User: What surface does this antibody Fv cover on its target, a cystatin domain-containing protein from Acinetobacter?

Target: MRLSIIGALAVAMTVLVKDKAVKCKKFELTDVSSGELIAARTLATEGQYFAIHEMVAKIQLIDDKGNKYQVTYEMLADTSSANFKKFEEMDYELQLKLNAESLENPSS

Starting Fv: VH: QITLKESGPTLVKPTQTLTLTCTFSGFSPGFTFLQVSWIRQPPGKALEWLASIGSDDRKFYNPSLKSRLTVTKDTSKNQVVLTMTNMDPVDTATYYCARMRDMNLVYWGQGTLVTVSS VL: DIQMTQSPSSLSTSVGDRVTITCRASQDVEDFVAWYQQKPGKAPKLLIYDADELQSGVASRFSGSGSGTDFTFTISSLQPEDVATYFCQQDYDAEFTFGQGTKLEIK

Modelled complex:
């Protein structure tokens, strides 16, 4: 079971499901393995940032019904910088949570 | 600064095919997430959406014009191309390309007037 | 398709007046409504998105409200440079539709 954290977006993001727009105000940020981060980096083409691809691997958007949606590089690259700060804040909080969990359960 | 510019013929004869190109500038070469809508406006009339192409290459067409429209993109040239077949004088309009952010048309080109007449 | 019915079709008023334009969707579009300003000879400019969110760089005298089927666009104090045609648009689905526009003039 991977550890995750729920965060609130600073600015709502929209996902197009088939041809219908779905507004998301929250996101789930999930811990990923070193191999998954490396795989995310291999998706970068010239001019793209590794950090954004890495965040794509961690983030799902959440609608008001609790449904979860994958994000694309373009969605994260084009969204408000305030949203990206939220992703970074929650990633930091997740790392603190992982560290605390490790200290409480050292044999895990 | 992101800018868009429409290019193509300004005069087209009835039954001919119109090809318009939307060229983007103001971002890095090889940038692959071009999300564009094409919108037209007959003189003095309302805006009419024609087609969109997303960053994932999904394409959407106005149902009333779908059989006449094709939208494609060439990310190596930062271009999106609209093709509209069987032009008629009623298709005379200013044609705009606009870049989407989410579903919003945030950046618009200046438009190009296309006249369809004999 | 989703029809957007805009009212009034034209409006003439004085500098400093409050301007209100309405838009009605033929079905529930939640808050997926945008408002555009188009000055003569120019491309449209996005002013409001998601019914009530002000686009970056847009003057604060512009605002929007509404959800579901009934939407309102407001200019709190009309300025001379606001002479334009205003359009609502639904982006609830990928098949965008626009209102017919409201031509705003100064007396």
């Amino acid at each position: 079971m991977r550890l995750s954290i729920i965060g609130a977006l600073a600015v709502a993001m929209t996902v197009l499901v088939k041809d219908k727009a779905v507004k998301c105000k929250k996101f789930e940020l999930t811990d990923v393995s070193s191999g998954e981060l490396i795989a995310a980096r291999t998706l970068a083409t010239e001019g793209q940032y590794f950090a954004i691809h890495e965040m794509v691997a961690k983030i799902q958007l959440i609608d008001d019904k609790g449904n979860k949606y994958q994000v694309t590089y373009e969605m994260l690259a084009d969204t408000s910088s305030a949203n990206f700060k939220k992703f970074e804040e929650m990633d930091y909080e997740l790392q603190l949570k992982l560290n605390a969990e490790s200290l409480e359960n050292p044999s895990s | 600064q992101i800018t868009l510019k429409e290019s193509g013929p300004t005069l087209v004869k009835p039954t001919q095919t119109l090809t318009l190109t939307c060229t983007f500038s103001g971002f890095s070469p090889g940038f692959t997430f071009l999300q564009v809508s094409w919108i037209r406006q007959p003189p003095g009339k309302a805006l009419e959406w024609l087609a969109s192409i997303g960053s994932d290459d999904r394409k959407f067409y106005n149902p009333s014009l779908k059989s006449r429209l094709t939208v494609t993109k060439d990310t190596s040239k930062n271009q999106v191309v609209l093709t509209m077949t069987n032009m008629d004088p009623v298709d005379t309009a200013t044609y705009y390309c606009a870049r989407m952010r989410d579903m919003n048309l945030v950046y618009w080109g200046q438009g190009t007037l296309v006249t369809v007449s004999s | 398709d989703i029809q957007m019915t805009q009212s009034p079709s034209s409006l003439s008023t004085s500098v400093g007046d409050r301007v209100t334009i309405t838009c009605r969707a033929s079905q529930d579009v939640e808050d997926f409504v945008a408002w555009y300003q188009q000055k003569p000879g120019k491309a449209p400019k996005l002013l409001i998105y998601d019914a009530d969110e002000l686009q970056s760089g847009v003057a604060s005298r512009f605002s929007g409200s509404g959800s579901g089927t009934d939407f309102t666009f407001t200019i709190s104090s009309l300025q001379p440079e606001d002479v334009a045609t205003y359009f609502c648009q639904q982006d609830y689905d990928a098949e965008f539709t626009f209102g017919q526009g409201t031509k705003l003039e100064i007396k």

Expert: It covers the target's strands and connecting loop from Thr14 to Lys23, plus a helix bearing Glu74 and Asp78. Every structure and effect on binding described here is computed, not measured. HC and LC mark the antibody's heavy and light chains, each numbered sequentially.

User: What happens with HC F33K and HC R101H?

Expert: HC Phe33 rests against target Glu74, and HC Arg101 grazes target Asp78. The variant comes out behind the start in the prediction. No reliable pose emerges, so contacts cannot explain why.

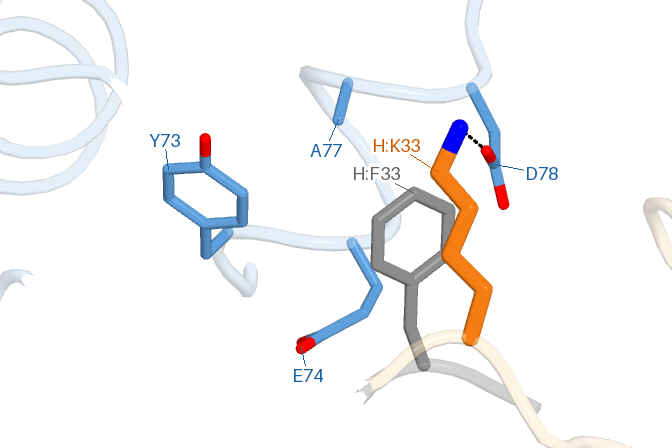
HC F33K is shown with the old side chain gray, the new one orange, and target Tyr73, Glu74, Ala77 and Asp78 blue. Throughout, dashed lines are the polar contacts of just the one model drawn; the text counts only contacts that most of the models share.

User: And HC R58L with HC R101E?

Expert: HC Arg58 hydrogen-bonds to the target backbone at Leu16 and Lys18, while HC Arg101 brushes target Asp78. This pair is far less likely to bind than the start, by the model, and its placement is uncertain. Losing those bonds could hurt, as could putting glutamate near an aspartate.

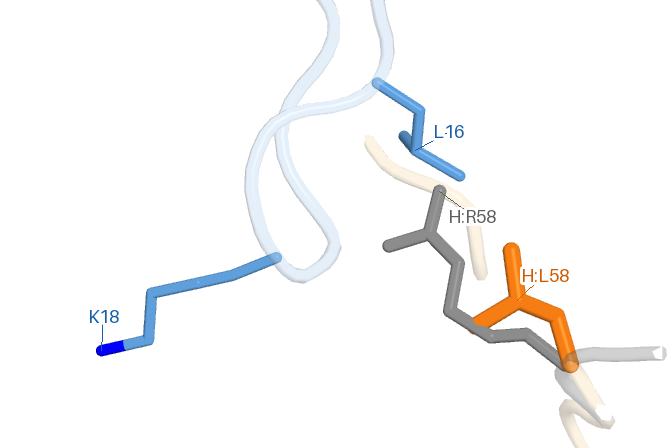
HC R58L is laid onto the earlier pose beside target Leu16 and Lys18.

User: What about HC F31L alone?

Expert: HC Phe31 has no consistent contact with the target. The prediction puts this variant far ahead, and it becomes the working design. The leucine only skims target Tyr49 and Ala77, but contacts appear elsewhere: HC Phe33 meets target Tyr73, HC Gln35 hydrogen-bonds to target Asp78, and LC Ala94 reaches target Leu16. A smaller hydrophobic side chain may let the whole interface settle better.

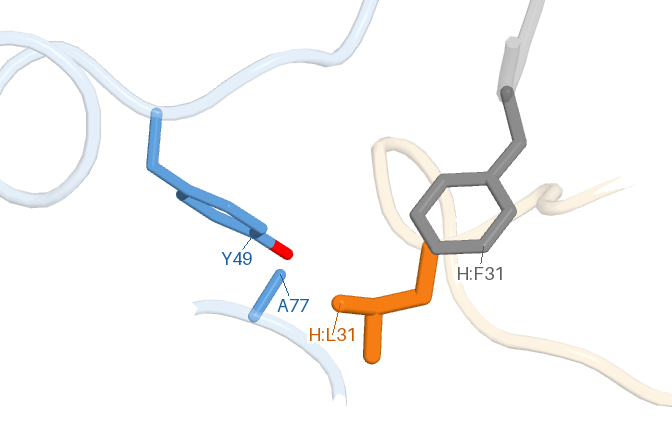
HC F31L appears near target Tyr49 and Ala77, with the old binder laid onto the new pose.

User: How do HC P29V and LC A94R fare?

Expert: HC Pro29 lightly touches target Gly47 and Tyr49. LC Ala94 sits against target Leu16 and Asp19, sharing a backbone hydrogen bond with the latter. The variant falls far behind the working design in the prediction and has no dependable pose. Arginine may be too bulky there, or losing proline may reshape the HC loop.

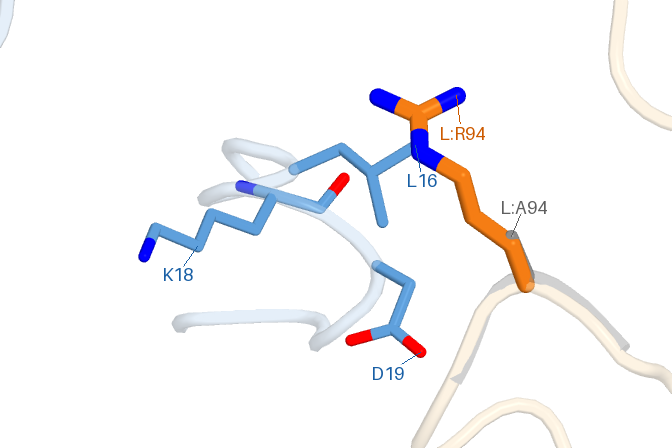
LC A94R is overlaid on the earlier pose near target Leu16, Lys18 and Asp19.

User: What of HC R99W with LC F32Y?

Expert: HC Arg99 forms a salt bridge with target Asp78, and LC Phe32 lies along target Ala21, Val22 and Lys23. By the model, binding is far less likely. The pose is unresolved, and although tryptophan cannot keep the salt bridge, either change could be responsible.

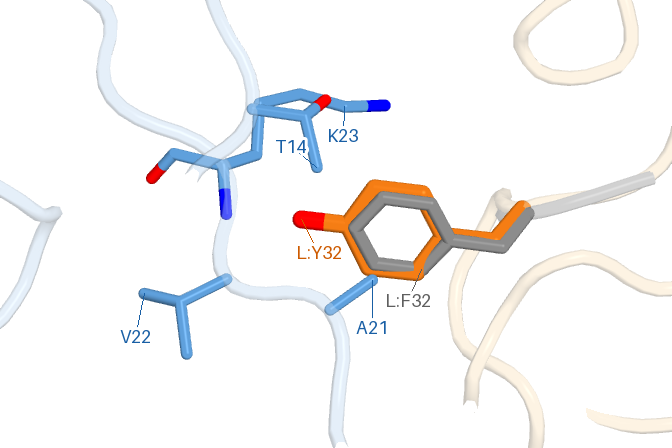
LC F32Y is placed on the earlier pose by target Thr14, Ala21, Val22 and Lys23.

User: And HC L31W with HC R58W?

Expert: HC Leu31 skims target Tyr49 and Ala77, while HC Arg58 leans on target Leu16 as well as making its backbone bonds. This variant comes out far behind in the prediction, without a trustworthy pose. Two large rings may crowd the interface, and tryptophan is unlikely to reproduce arginine's hydrogen bonds.

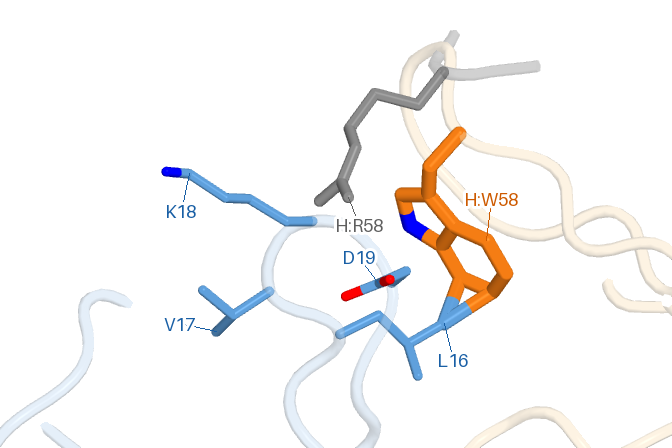
HC R58W is shown with target Leu16, Val17, Lys18 and Asp19.

User: What do HC D102T and LC D50W do?

Expert: HC Asp102 rests on target Thr14, and LC Asp50 makes a salt bridge with target Lys23. Together the changes leave the antibody far less likely to bind, by the model. Both remove a negative charge, but with no settled pose the cause stays open.

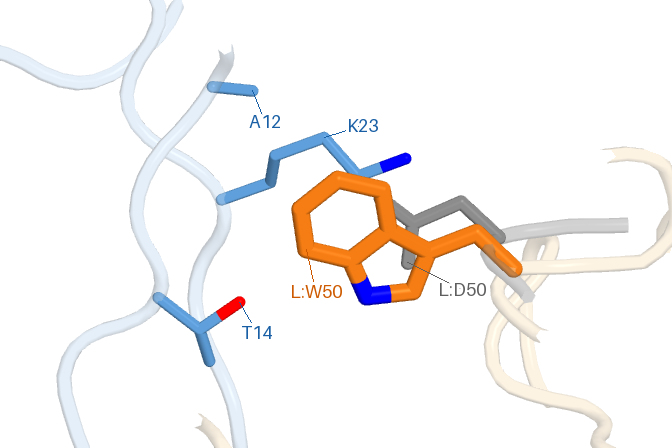
LC D50W appears beside target Ala12, Thr14 and Lys23.

User: And LC D50A by itself?

Expert: This replaces the aspartate paired with target Lys23. The variant lands far behind in the prediction. Alanine finds no lasting contact, HC Phe33 loses target Tyr73, and HC Gln35 loses its bond to target Asp78. A methyl group probably offers nothing in exchange for the salt bridge.

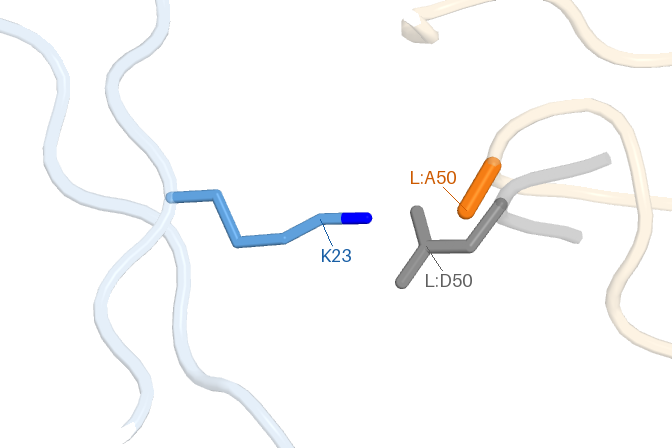
LC D50A is shown with target Lys23.

User: How about HC D102S?

Expert: HC Asp102 sits against target Thr14. With serine, binding is far less likely, by the model. The new residue only grazes that threonine, and HC Phe33 loses its contacts with target Glu74, Ala77 and Asp78. Aspartate may help hold the HC loops in an arrangement that reaches both strand and helix.

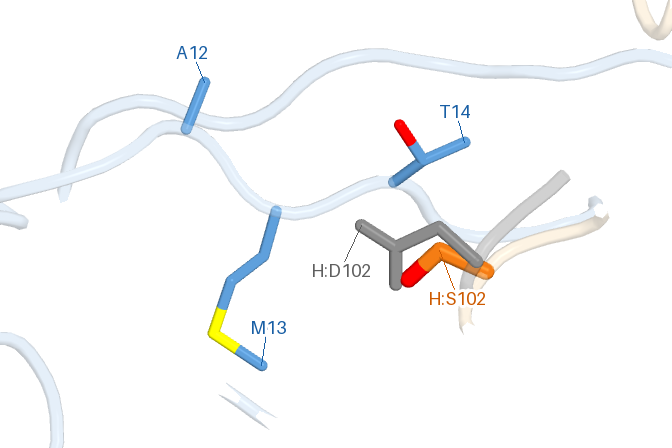
HC D102S appears near target Ala12, Met13 and Thr14.

User: What does HC R58N do alone?

Expert: HC Arg58 touches target Leu16 and bonds to the backbone there and at Lys18. The prediction places this variant far behind, with no reliable pose. Asparagine can also donate hydrogen bonds, so arginine's reach or charge probably matters.

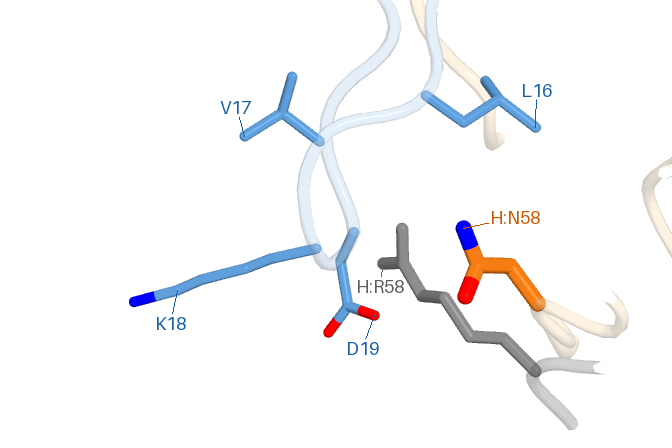
HC R58N is drawn with target Leu16, Val17, Lys18 and Asp19.

User: And HC R58L with LC D93Y?

Expert: HC Arg58 holds that same backbone, while LC Asp93 lies against target Lys20 in a salt bridge. The variant is less likely to bind, by the model. Leucine makes no stable contact, and tyrosine touches the lysine without pairing charges. HC Phe33 loses target Tyr73, and HC Gln35 loses target Asp78. These losses seem to outweigh a new bond from HC Asp102 to the target's Thr14 backbone and relief of the repulsion between LC Glu95 and target Asp19.

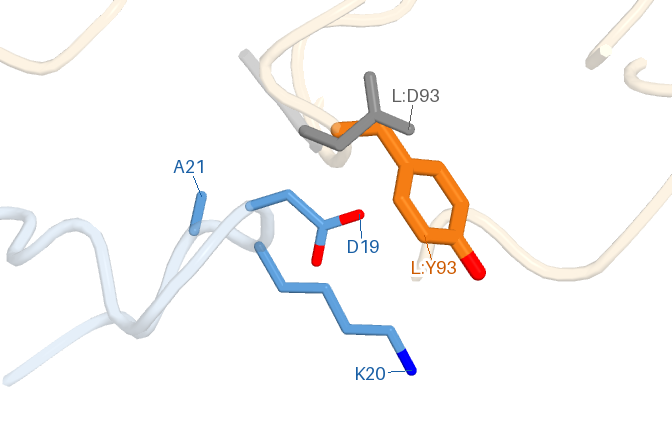
LC D93Y is shown beside target Asp19, Lys20 and Ala21.

User: What about HC G54Y with HC R99H?

Expert: HC Gly54 has no regular target contact, and HC Arg99 pairs with target Asp78. This variant comes out ahead in the prediction, so both changes join HC F31L in the working design. Tyrosine rests on target Leu16, and histidine hydrogen-bonds to target Asp78. HC Asp102 gains contact with target Met13 and a bond to the Thr14 backbone, while HC Met103 meets that threonine too. The LC Glu95 repulsion disappears, as do the HC Gln35 bond and HC Phe33's contact with target Tyr73. Covering the hydrophobic leucine plausibly helps, though neither change is tested alone.

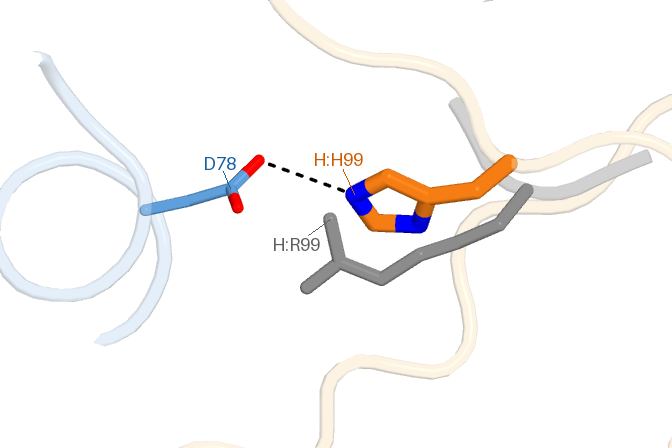
HC R99H appears with target Asp78.

User: How do HC F33N and LC D50Y fare?

Expert: HC Phe33 lies across target Glu74, Ala77 and Asp78, and LC Asp50 pairs with target Lys23. By the model, the variant is more likely to bind, and both changes are carried forward. Asparagine keeps only the Glu74 contact. Tyrosine lies against target Ala12 and Lys23 and hydrogen-bonds to target Thr14, although LC Asp93 now sits near the like-charged target Asp19. The ring and hydroxyl may repay the lost salt bridge in a way that alanine or the bulkier tryptophan cannot, but the HC change could also contribute.

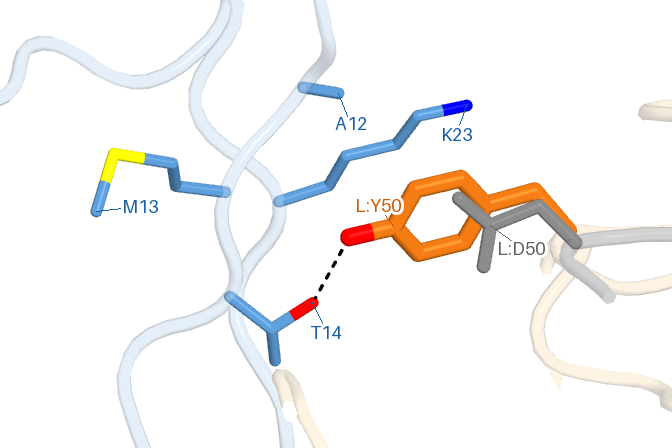
LC D50Y is shown with target Ala12, Met13, Thr14 and Lys23.

User: And HC H99R with LC F32K?

Expert: HC His99 hydrogen-bonds to target Asp78, and LC Phe32 spans target Ala21 to Lys23. The pair comes out behind the working design in the prediction. Arginine regains its salt bridge, but HC Arg101 loses its own salt bridge and backbone bond to that aspartate, and HC Leu31 leaves target Ala77. Lysine touches only target Ala21. The two arginines may compete, and lysine probably covers the strand less well than a ring does.

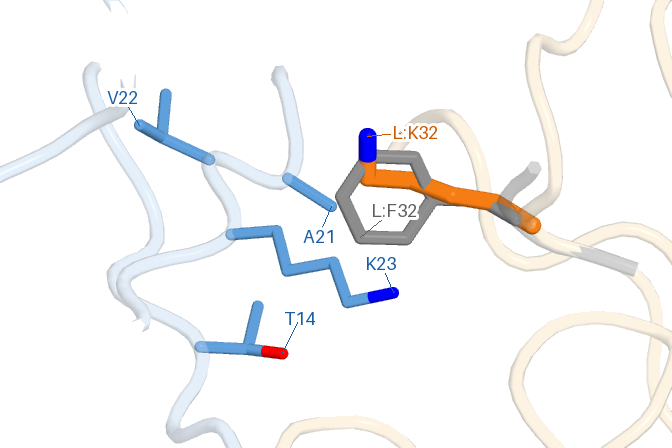
LC F32K appears beside target Thr14, Ala21, Val22 and Lys23.

User: What happens with HC R58L and LC Y50D?

Expert: HC Arg58 touches target Leu16 and bonds to its backbone, while LC Tyr50 engages target Ala12, Thr14 and Lys23. Binding becomes far less likely, by the model, and no clear pose results. Giving up both sets of contacts is a plausible cause.

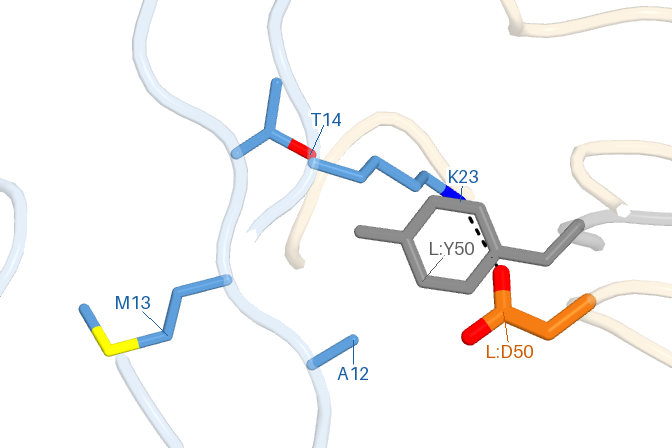
LC Y50D is drawn with target Ala12, Met13, Thr14 and Lys23.

User: Which design ranks highest overall?

Expert: The one carrying HC F31L, F33N, G54Y and R99H with LC D50Y. It comes out far ahead of the start in the prediction, with a confidently modelled interface.

Its sequence: VH: QITLKESGPTLVKPTQTLTLTCTFSGFSPGLTNLQVSWIRQPPGKALEWLASIYSDDRKFYNPSLKSRLTVTKDTSKNQVVLTMTNMDPVDTATYYCAHMRDMNLVYWGQGTLVTVSS VL: DIQMTQSPSSLSTSVGDRVTITCRASQDVEDFVAWYQQKPGKAPKLLIYYADELQSGVASRFSGSGSGTDFTFTISSLQPEDVATYFCQQDYDAEFTFGQGTKLEIK

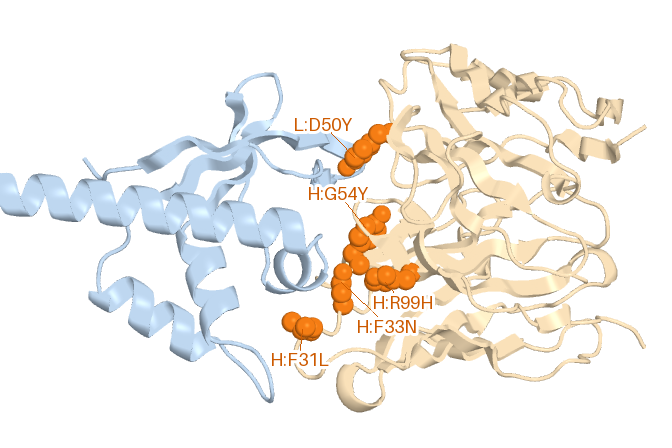
The whole complex shows the target pale blue and the binder pale orange, with side chains that differ from the start as orange spheres.

User: So what does this target want from a binder?

Expert: Along the strands, the predictions favor aromatic and hydrophobic cover: HC Tyr54, Phe60 and Met103 around target Leu16, LC Phe32 over target Ala21 to Lys23, and LC Tyr50 by target Ala12 and Thr14. They favor hydrogen bonds to the target backbone from HC Arg58, HC Asp102, LC Tyr92 and LC Ala94, with acidic LC Asp31 and Asp93 facing target Lys23 and Lys20. At the helix, they favor a modestly sized HC Leu31 by target Ala77, and polar HC His99 and positive HC Arg101 at target Asp78.

Single changes argue against asparagine at HC 58, serine at HC 102 and alanine at LC 50. Less certainly, paired changes argue against arginine at LC 94, lysine at LC 32, leucine at HC 58 and tryptophan at any position where it is tried.